Designing a minibinder against a Rid family hydrolase

The target is a Rid family hydrolase from Pseudomonadota.

Target sequence: MSTPVPMHRFINPPGLYDPAPNGYSHVAMAEGALRLVHVAGQGGEDAGGRLPDDFDAQVAQALWNLQLALAAAGAGPEHVLKLTLLVVDHSQARLASVSGALKALWGALPTPACTLIPVPRLALDGMLFEIDAMAAVPLAPSPAGGFAARLS

Starting binder: MSYEILSKRYEDVNGWRFLVVAILIEGEEKPRKLYFNAEDATEEEIKRRIEEFVSAVEENRRR

A model of the two together, with the target as the first chain:
Amino acid sequence: MSTPVPMHRFINPPGLYDPAPNGYSHVAMAEGALRLVHVAGQGGEDAGGRLPDDFDAQVAQALWNLQLALAAAGAGPEHVLKLTLLVVDHSQARLASVSGALKALWGALPTPACTLIPVPRLALDGMLFEIDAMAAVPLAPSPAGGFAARLS
Amino acid sequence: MSYEILSKRYEDVNGWRFLVVAILIEGEEKPRKLYFNAEDATEEEIKRRIEEFVSAVEENRRR
């Protein structure tokens, strides 16, 4: 029968510069019955709490940690609406590195809205990068009162 | 929980080399893509990370 209305839209208004080369969208929105998912900031630590020294290694591990956290809530990158990036000792080189990693992870998927914040330090010594996310996951229609039965 | 590896391929994007693994998890209609930094990805590490991911999905299903 009928399926739920598509939940996620990504919008780059004509009056704003084109953000796609930088790997994000200006606006992300979701409508309908949704599970809201907030992922706490993910740093580059592994399951044992070990943290690599290298910035790119921390980014890679943080993105892996993000994938795990999303999965635990029934979400994936396609459900993410907003990312926040926290970067110690920010530079154009670190911007390019992070942007490249995000573009690789999202691939052909619509990219989330994104804010990058340079910070003096993060919660633990040696942390160079942290990423959090907000996602929305479509809920299945109720079996007792399915969409088709409730048309008005 | 059962899963099937559908593909593994390297992607080079903007200076990053990822190993991208597509898996199909039991009970799901669409494959999932897992992204690993290829420079550190041994076969043992790939297996361990896939199992971690599948465990996270399994944990969500129990809730």

All structures and binding changes here come from a computational model that judges predicted interfaces; none is measured.

Variant 1. What happens to predicted binding when the binder receives V13→A/F18→Y/R63→K?

Result: It likely goes down, so the start remains the running best. The changes shrink a first-strand side chain, add a hydroxyl on the second strand and swap basic residues at the tail. Neither design docks convincingly, so contacts cannot explain the drop.

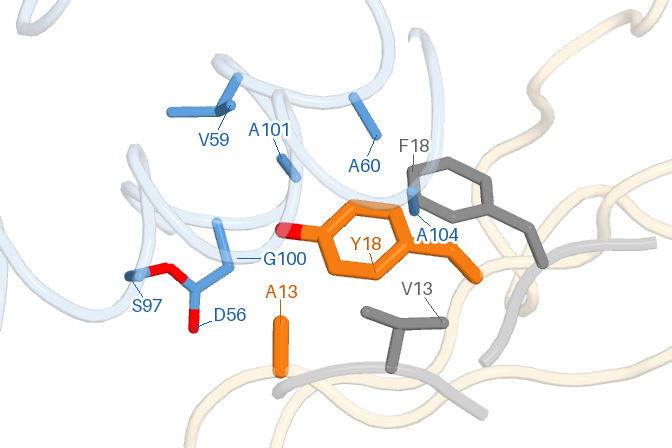
F18→Y and V13→A, with old side chains gray, new ones orange and target residues, including A60, A101 and A104, blue. Throughout, dashed lines are the polar contacts of just the one model drawn; some don't hold up in repeat predictions, and the text doesn't count them.

Variant 2. Is predicted binding stronger or weaker with F18→P/E52→N/A56→I?

Result: Neither; about equal, and the start is retained. With proline in the second strand and two changes in the helix, the binder still finds no reliable position on the target.

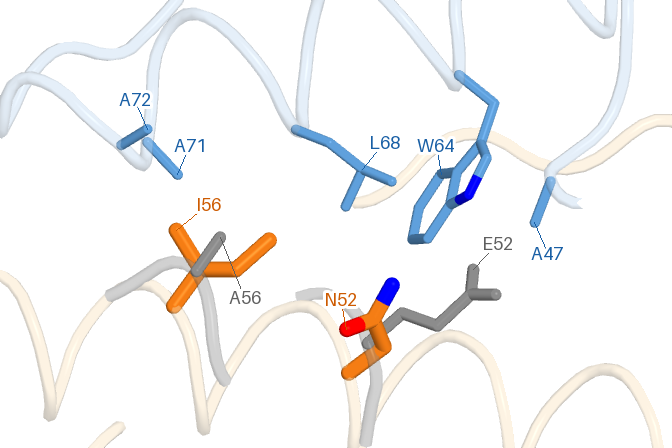
A56→I and E52→N with target W64, L68, A71 and A72.

Variant 3. In short, what is the expected effect of K33→R/Y35→P?

Result: It is expected to enhance binding greatly, and both changes are carried forward. The binder now docks in a defined way. On its third strand, R33 hydrogen-bonds to the backbone of target A104 and rests against target G107, while P35 sits on target A104 and L105. Compact proline plausibly suits this nonpolar patch, and arginine offers a far-reaching hydrogen-bond donor, but their contributions cannot be separated.

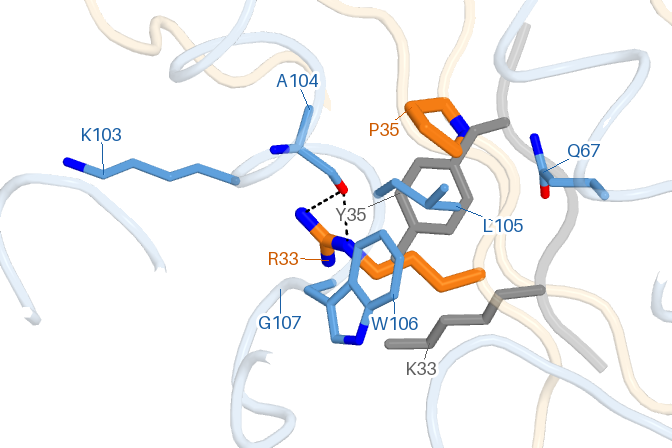
Y35→P and K33→R with target Q67, A104, L105 and G107.

Variant 4. Is P35→F/R49→I/F53→I predicted to bind more strongly or more weakly than the running best?

Result: Far more weakly, with no dependable docking left. Besides replacing the proline, it removes two helix residues: R49, which hydrogen-bonds to target Q61 and touches target W64, and F53, which covers target W64, Q67, L68 and A71. Any of these losses could be responsible.

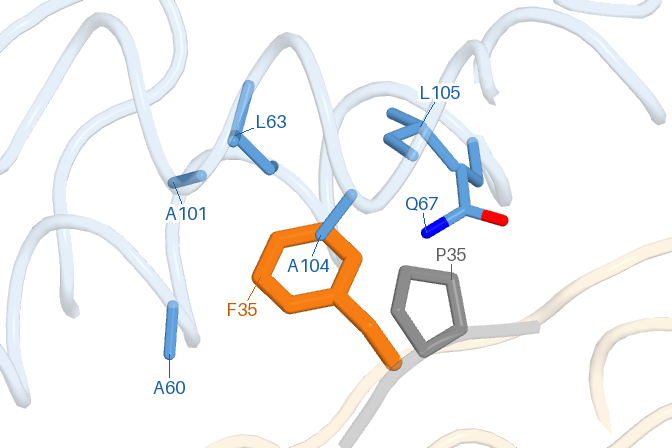
P35→F with target Q67, A101, A104 and L105.

Variant 5. Which direction does modelled binding move with E39→K/A56→V/R63→Q?

Result: Sharply upward, and all three changes join the running best. In the binder's helix, A56 touches target L68, whereas V56 meets target A71 and A72, whose small side chains may leave room for valine's extra bulk. Loop positions 39 and 63 make no lasting contact before or after, though valine is not tested alone. Elsewhere, binder W16 gains target V59, A60 and A101, while binder N60 releases target A73 and G74.

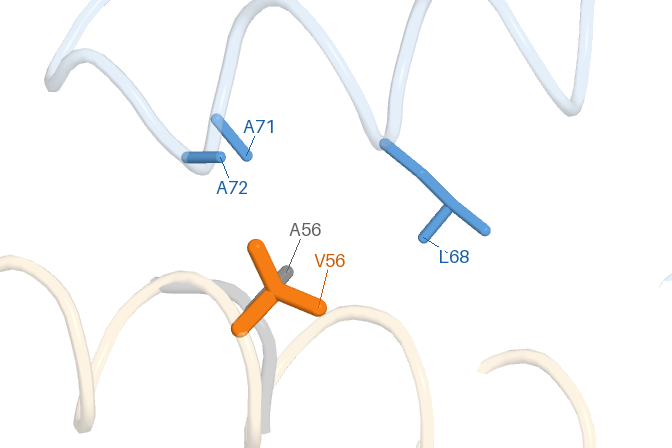
A56→V with target L68, A71 and A72.

Variant 6. In which direction does F18→L/L34→V/E52→Q push predicted binding?

Result: Downward. Binder F18 lies across target G100, A101 and A104, while leucine touches target A60 and A101, perhaps covering these small residues less well. On the third strand, V34 meets target W64, which L34 only grazes, and Q52 retains the contact with target L68. Binder N14 also loses its hold on target A96 and G100, so the cause may be spread out.

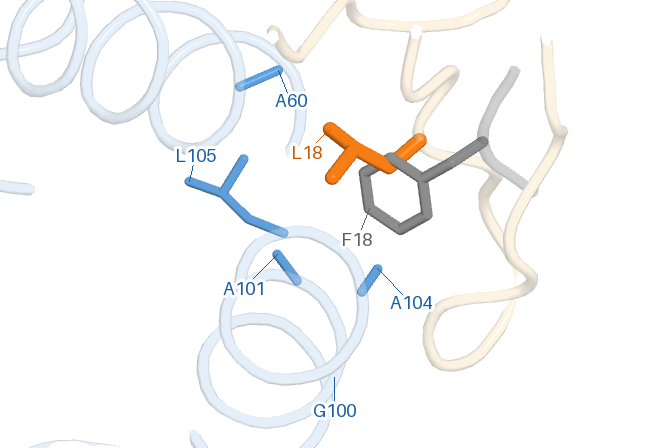
F18→L with target A60, G100, A101 and A104.

Variant 7. What happens to predicted binding with R32→E/L34→E/F36→K?

Result: It likely goes down a long way, and the docking becomes uncertain. All three sit on the third strand, where R32 and L34 only brush the target and F36 leans on target W64. Placing charges beside that large ring probably spoils a nonpolar contact.

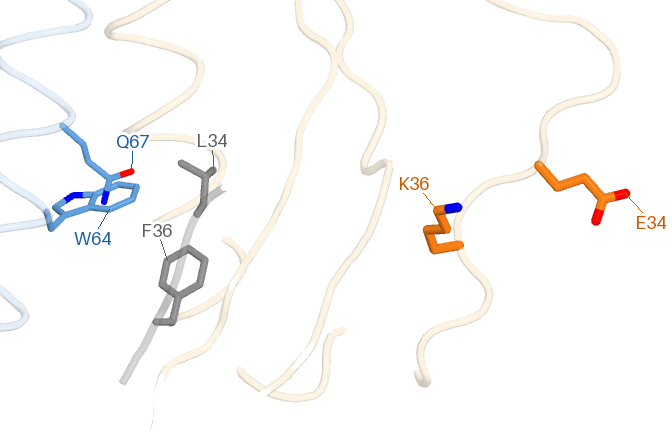
L34→E and F36→K, laid onto the earlier design's pose, with target W64 and Q67.

Variant 8. Which word fits the predicted binding of I50→V/V56→R, stronger or weaker?

Result: Weaker by far, with no clear binding position. Both changes are in the helix, where I50 only skims target W64. Long, charged arginine seems a poor substitute for valine against target A71 and A72, although trimming I50 could also disturb the binder's own packing.

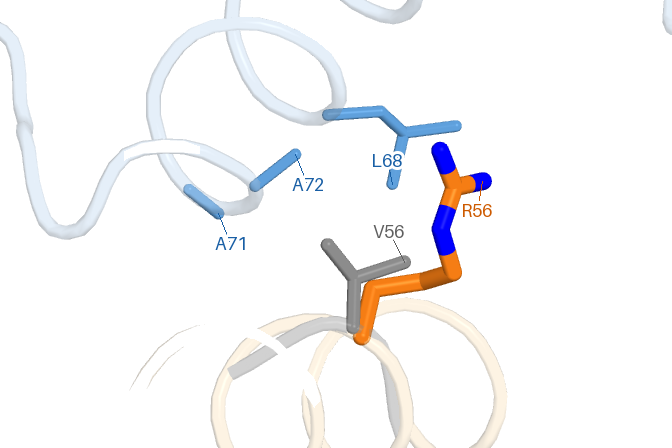
V56→R, laid onto the earlier design's pose, with target L68, A71 and A72.

Variant 9. Briefly, what effect is expected from L34→V/N60→A?

Result: It is expected to diminish binding greatly. Binder N60, late in the helix, hydrogen-bonds to the backbone of target A72. Alanine still touches that residue but has no amide to make the bond, a plausible cost. V34 again meets target W64, and its share of the loss is unknown.

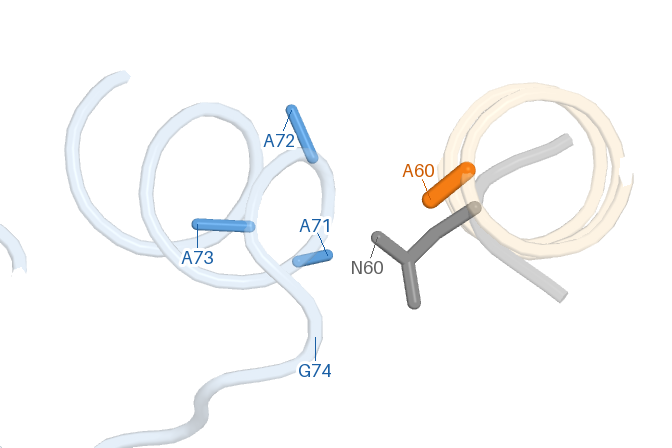
N60→A with target A71, A72, A73 and G74.

Variant 10. Is L34→S/E52→A a stronger or weaker predicted binder than the running best?

Result: Much weaker. Serine, like leucine, hardly reaches target W64 and Q67, while alanine loses the contact that E52 makes with target L68. Shortening both side chains may leave this nonpolar part of the target less covered.

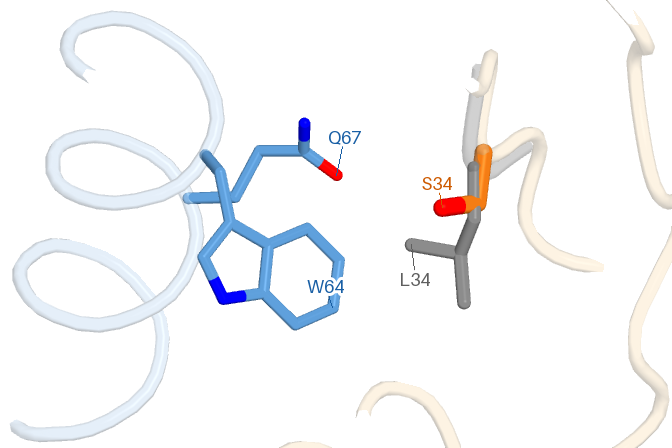
L34→S with target W64 and Q67.

Variant 11. Which way does computed binding move with F18→Y/L34→N/P35→L?

Result: Steeply downward, despite new hydrogen bonds. Y18 bonds to the backbone of target S97 and A101, and both N34 and the backbone of L35 bond to target Q67. Meanwhile, binder W16 loses target V59, A60 and A101. The added polar contacts apparently fail to repay the lost packing.

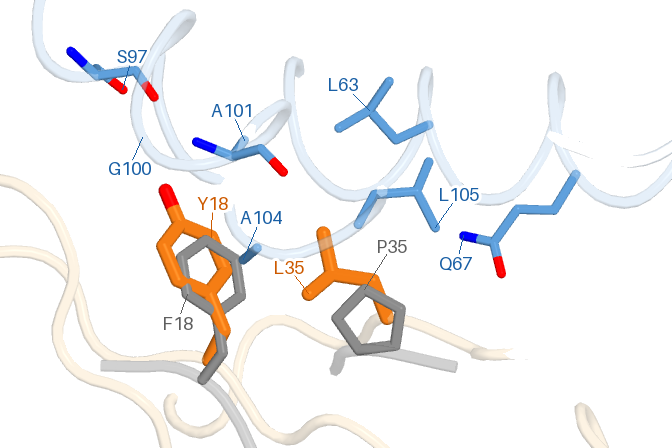
P35→L and F18→Y with target Q67, S97, A101, A104 and L105.

Variant 12. In which direction does L34→I/P35→Q/F53→I push modelled binding?

Result: Far downward. I34 meets target W64, I53 touches the same residues as F53, and Q35 keeps proline's partners while adding hydrogen bonds. However, binder F36 leaves target W64, and binder N14 leaves target A96 and G100. The changed residues' own contacts do not explain the fall; the shapes of the original rings may matter.

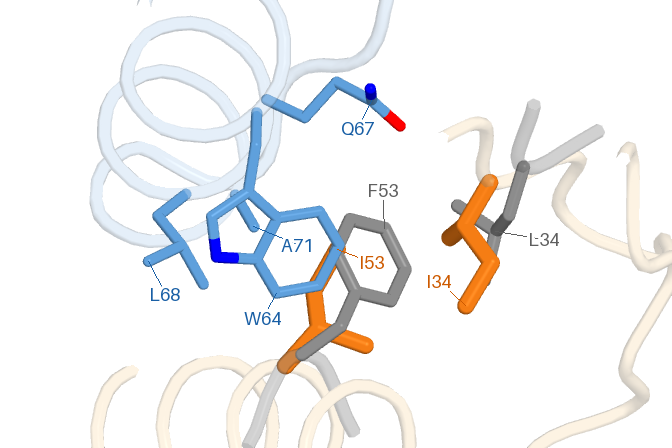
F53→I and L34→I with target W64, Q67, L68 and A71.

Variant 13. What is the expected effect of R33→I/R49→S on binding?

Result: It is expected to diminish binding severely, and the model can no longer place the binder reliably. R33 hydrogen-bonds to the backbone of target A104, and R49 to target Q61. Isoleucine's side chain cannot form such a bond, and serine is probably too short.

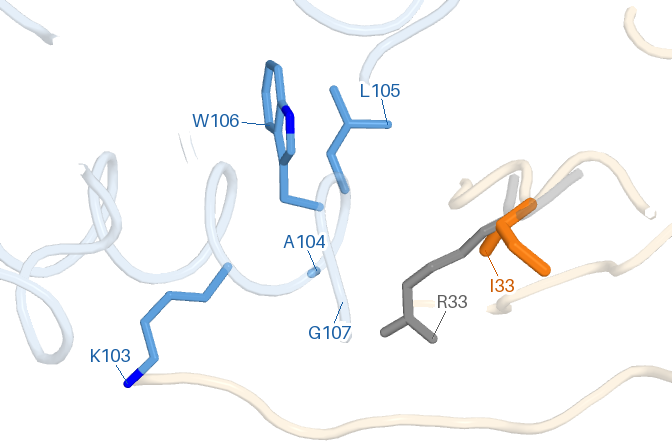
R33→I with target A104, L105 and G107.

Variant 14. Against the running best, is F18→H/P35→E/E52→I predicted to be stronger or weaker?

Result: Far weaker. H18 touches only target A60, abandoning phenylalanine's patch, and binder V13, N14 and W16 also lose contacts. I52 stays on target L68. E35 gains a backbone hydrogen bond to target Q67 but brings a charge against nonpolar target A104 and L105, which is probably costly.

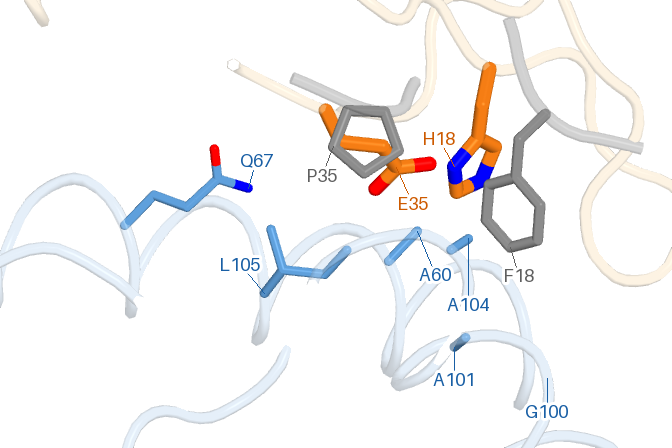
P35→E and F18→H with target A60, Q67, A104 and L105.

Variant 15. Which direction does predicted binding move with W16→R/F36→W/E52→W?

Result: Downward. On the second strand, W16 spans target D56, V59, A60, S97 and A101. Arginine forms a salt bridge with target D56 and keeps target S97, but gives up the nonpolar partners. The new tryptophans preserve the contacts with target W64 and L68, suggesting, without proving, that the lost coverage at position 16 is the problem.

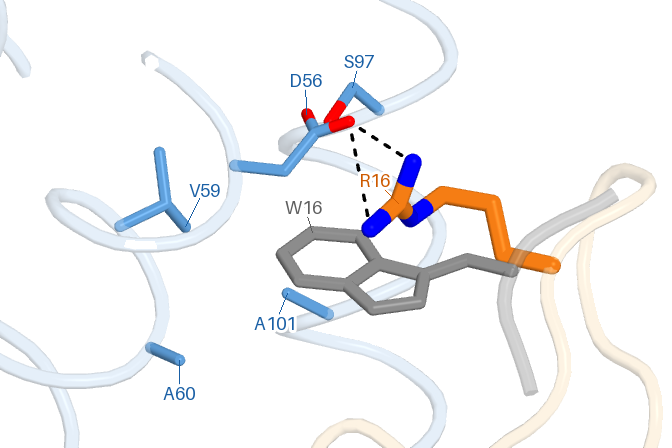
W16→R with target D56, V59, A60, S97 and A101.

Variant 16. Which way does E52→R/N60→Q push computed binding?

Result: Downward. R52 still rests on target L68. Q60 spreads over target A72, A73 and G74 but lacks asparagine's hydrogen bond to the target A72 backbone. Together with variant 9, this suggests that amide placement matters, though the charge reversal may contribute.

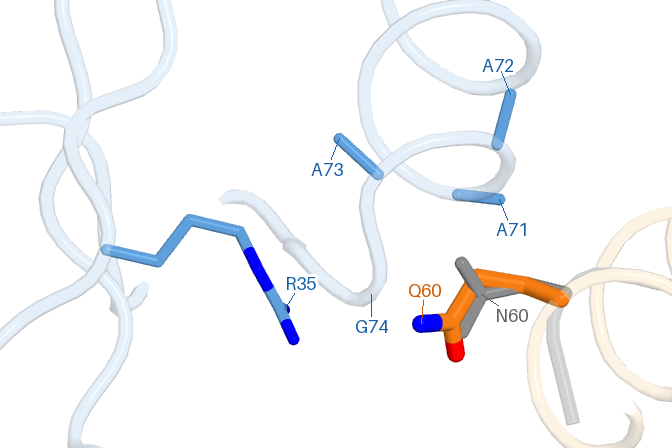
N60→Q with target A72, A73 and G74.

Variant 17. What happens to modelled binding with N14→L/L34→E/F53→K?

Result: It likely goes down sharply, and the binder docks differently. K53 leaves the patch around target W64 and L68, touching target L109 and forming a salt bridge with target E78. Loop residue 14 moves from target A96 and G100 to target A47, and E34 has no stable partner. The new charge pair seems a poor exchange for aromatic packing.

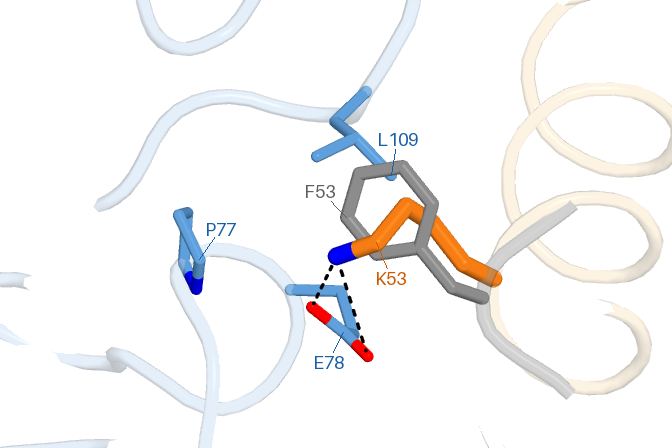
F53→K, with the old binder laid onto the new pose, beside target P77, E78 and L109.

Variant 18. Is predicted binding stronger or weaker with N14→E/R17→Y/F36→M?

Result: Stronger, and all three changes are kept. E14 trades asparagine's hydrogen bond to the target A96 backbone for a salt bridge with target K103. M36 maintains the contact with target W64, and second-strand position 17 has no steady partner either way. Binder W16 adds a hydrogen bond to the target S97 backbone, while binder F18 lets go of target G100 and A101. The charge pair plausibly helps because W16 and F53 stay engaged, but no change is isolated.

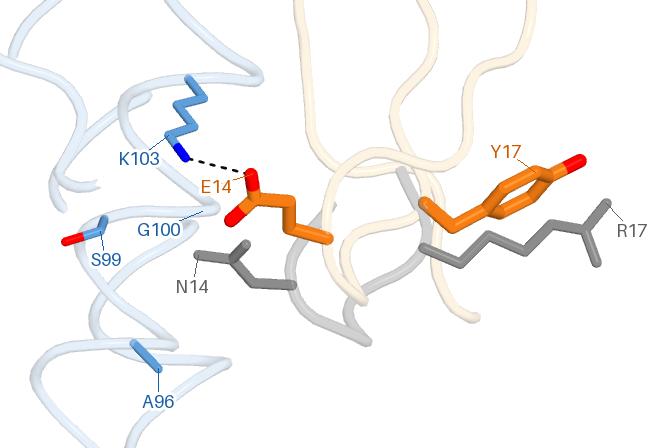
N14→E and R17→Y with target A96, G100 and K103.

The best design overall carries N14→E/R17→Y/K33→R/Y35→P/F36→M/E39→K/A56→V/R63→Q. It has a confidently modelled interface and is predicted to bind far better than the start.

Final binder: MSYEILSKRYEDVEGWYFLVVAILIEGEEKPRRLPMNAKDATEEEIKRRIEEFVSVVEENRRQ

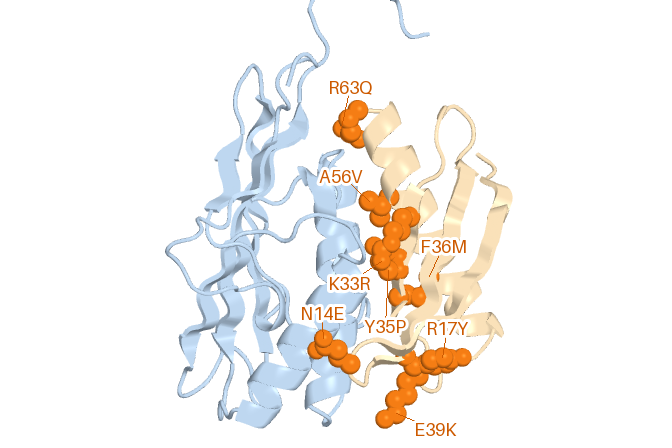
The final complex, with the target pale blue, the binder pale orange and side chains that differ from the start as orange spheres.

The predictions favor a binder that lays nonpolar side chains across two helical stretches of the target. Along target S97 to L105, they favor broad aromatic rings at binder positions 16 and 18 and compact proline at 35. Along target W64 to A72, they favor phenylalanine at binder position 53, valine at 56, leucine at 34 and a nonpolar residue such as methionine at 36, supported by binder R49 and E52.

Around that core, they favor polar groups with suitable reach: binder R33 for the backbone of target A104 and L105, binder N60 for the backbone of target A72, and binder E14 opposite target K103. They disfavor charges at binder positions 16, 34, 35, 36, 53 and 56, and hydrogen bonds or salt bridges gained at the expense of the central packing. Because every variant combines changes, each preference for a single position remains an inference.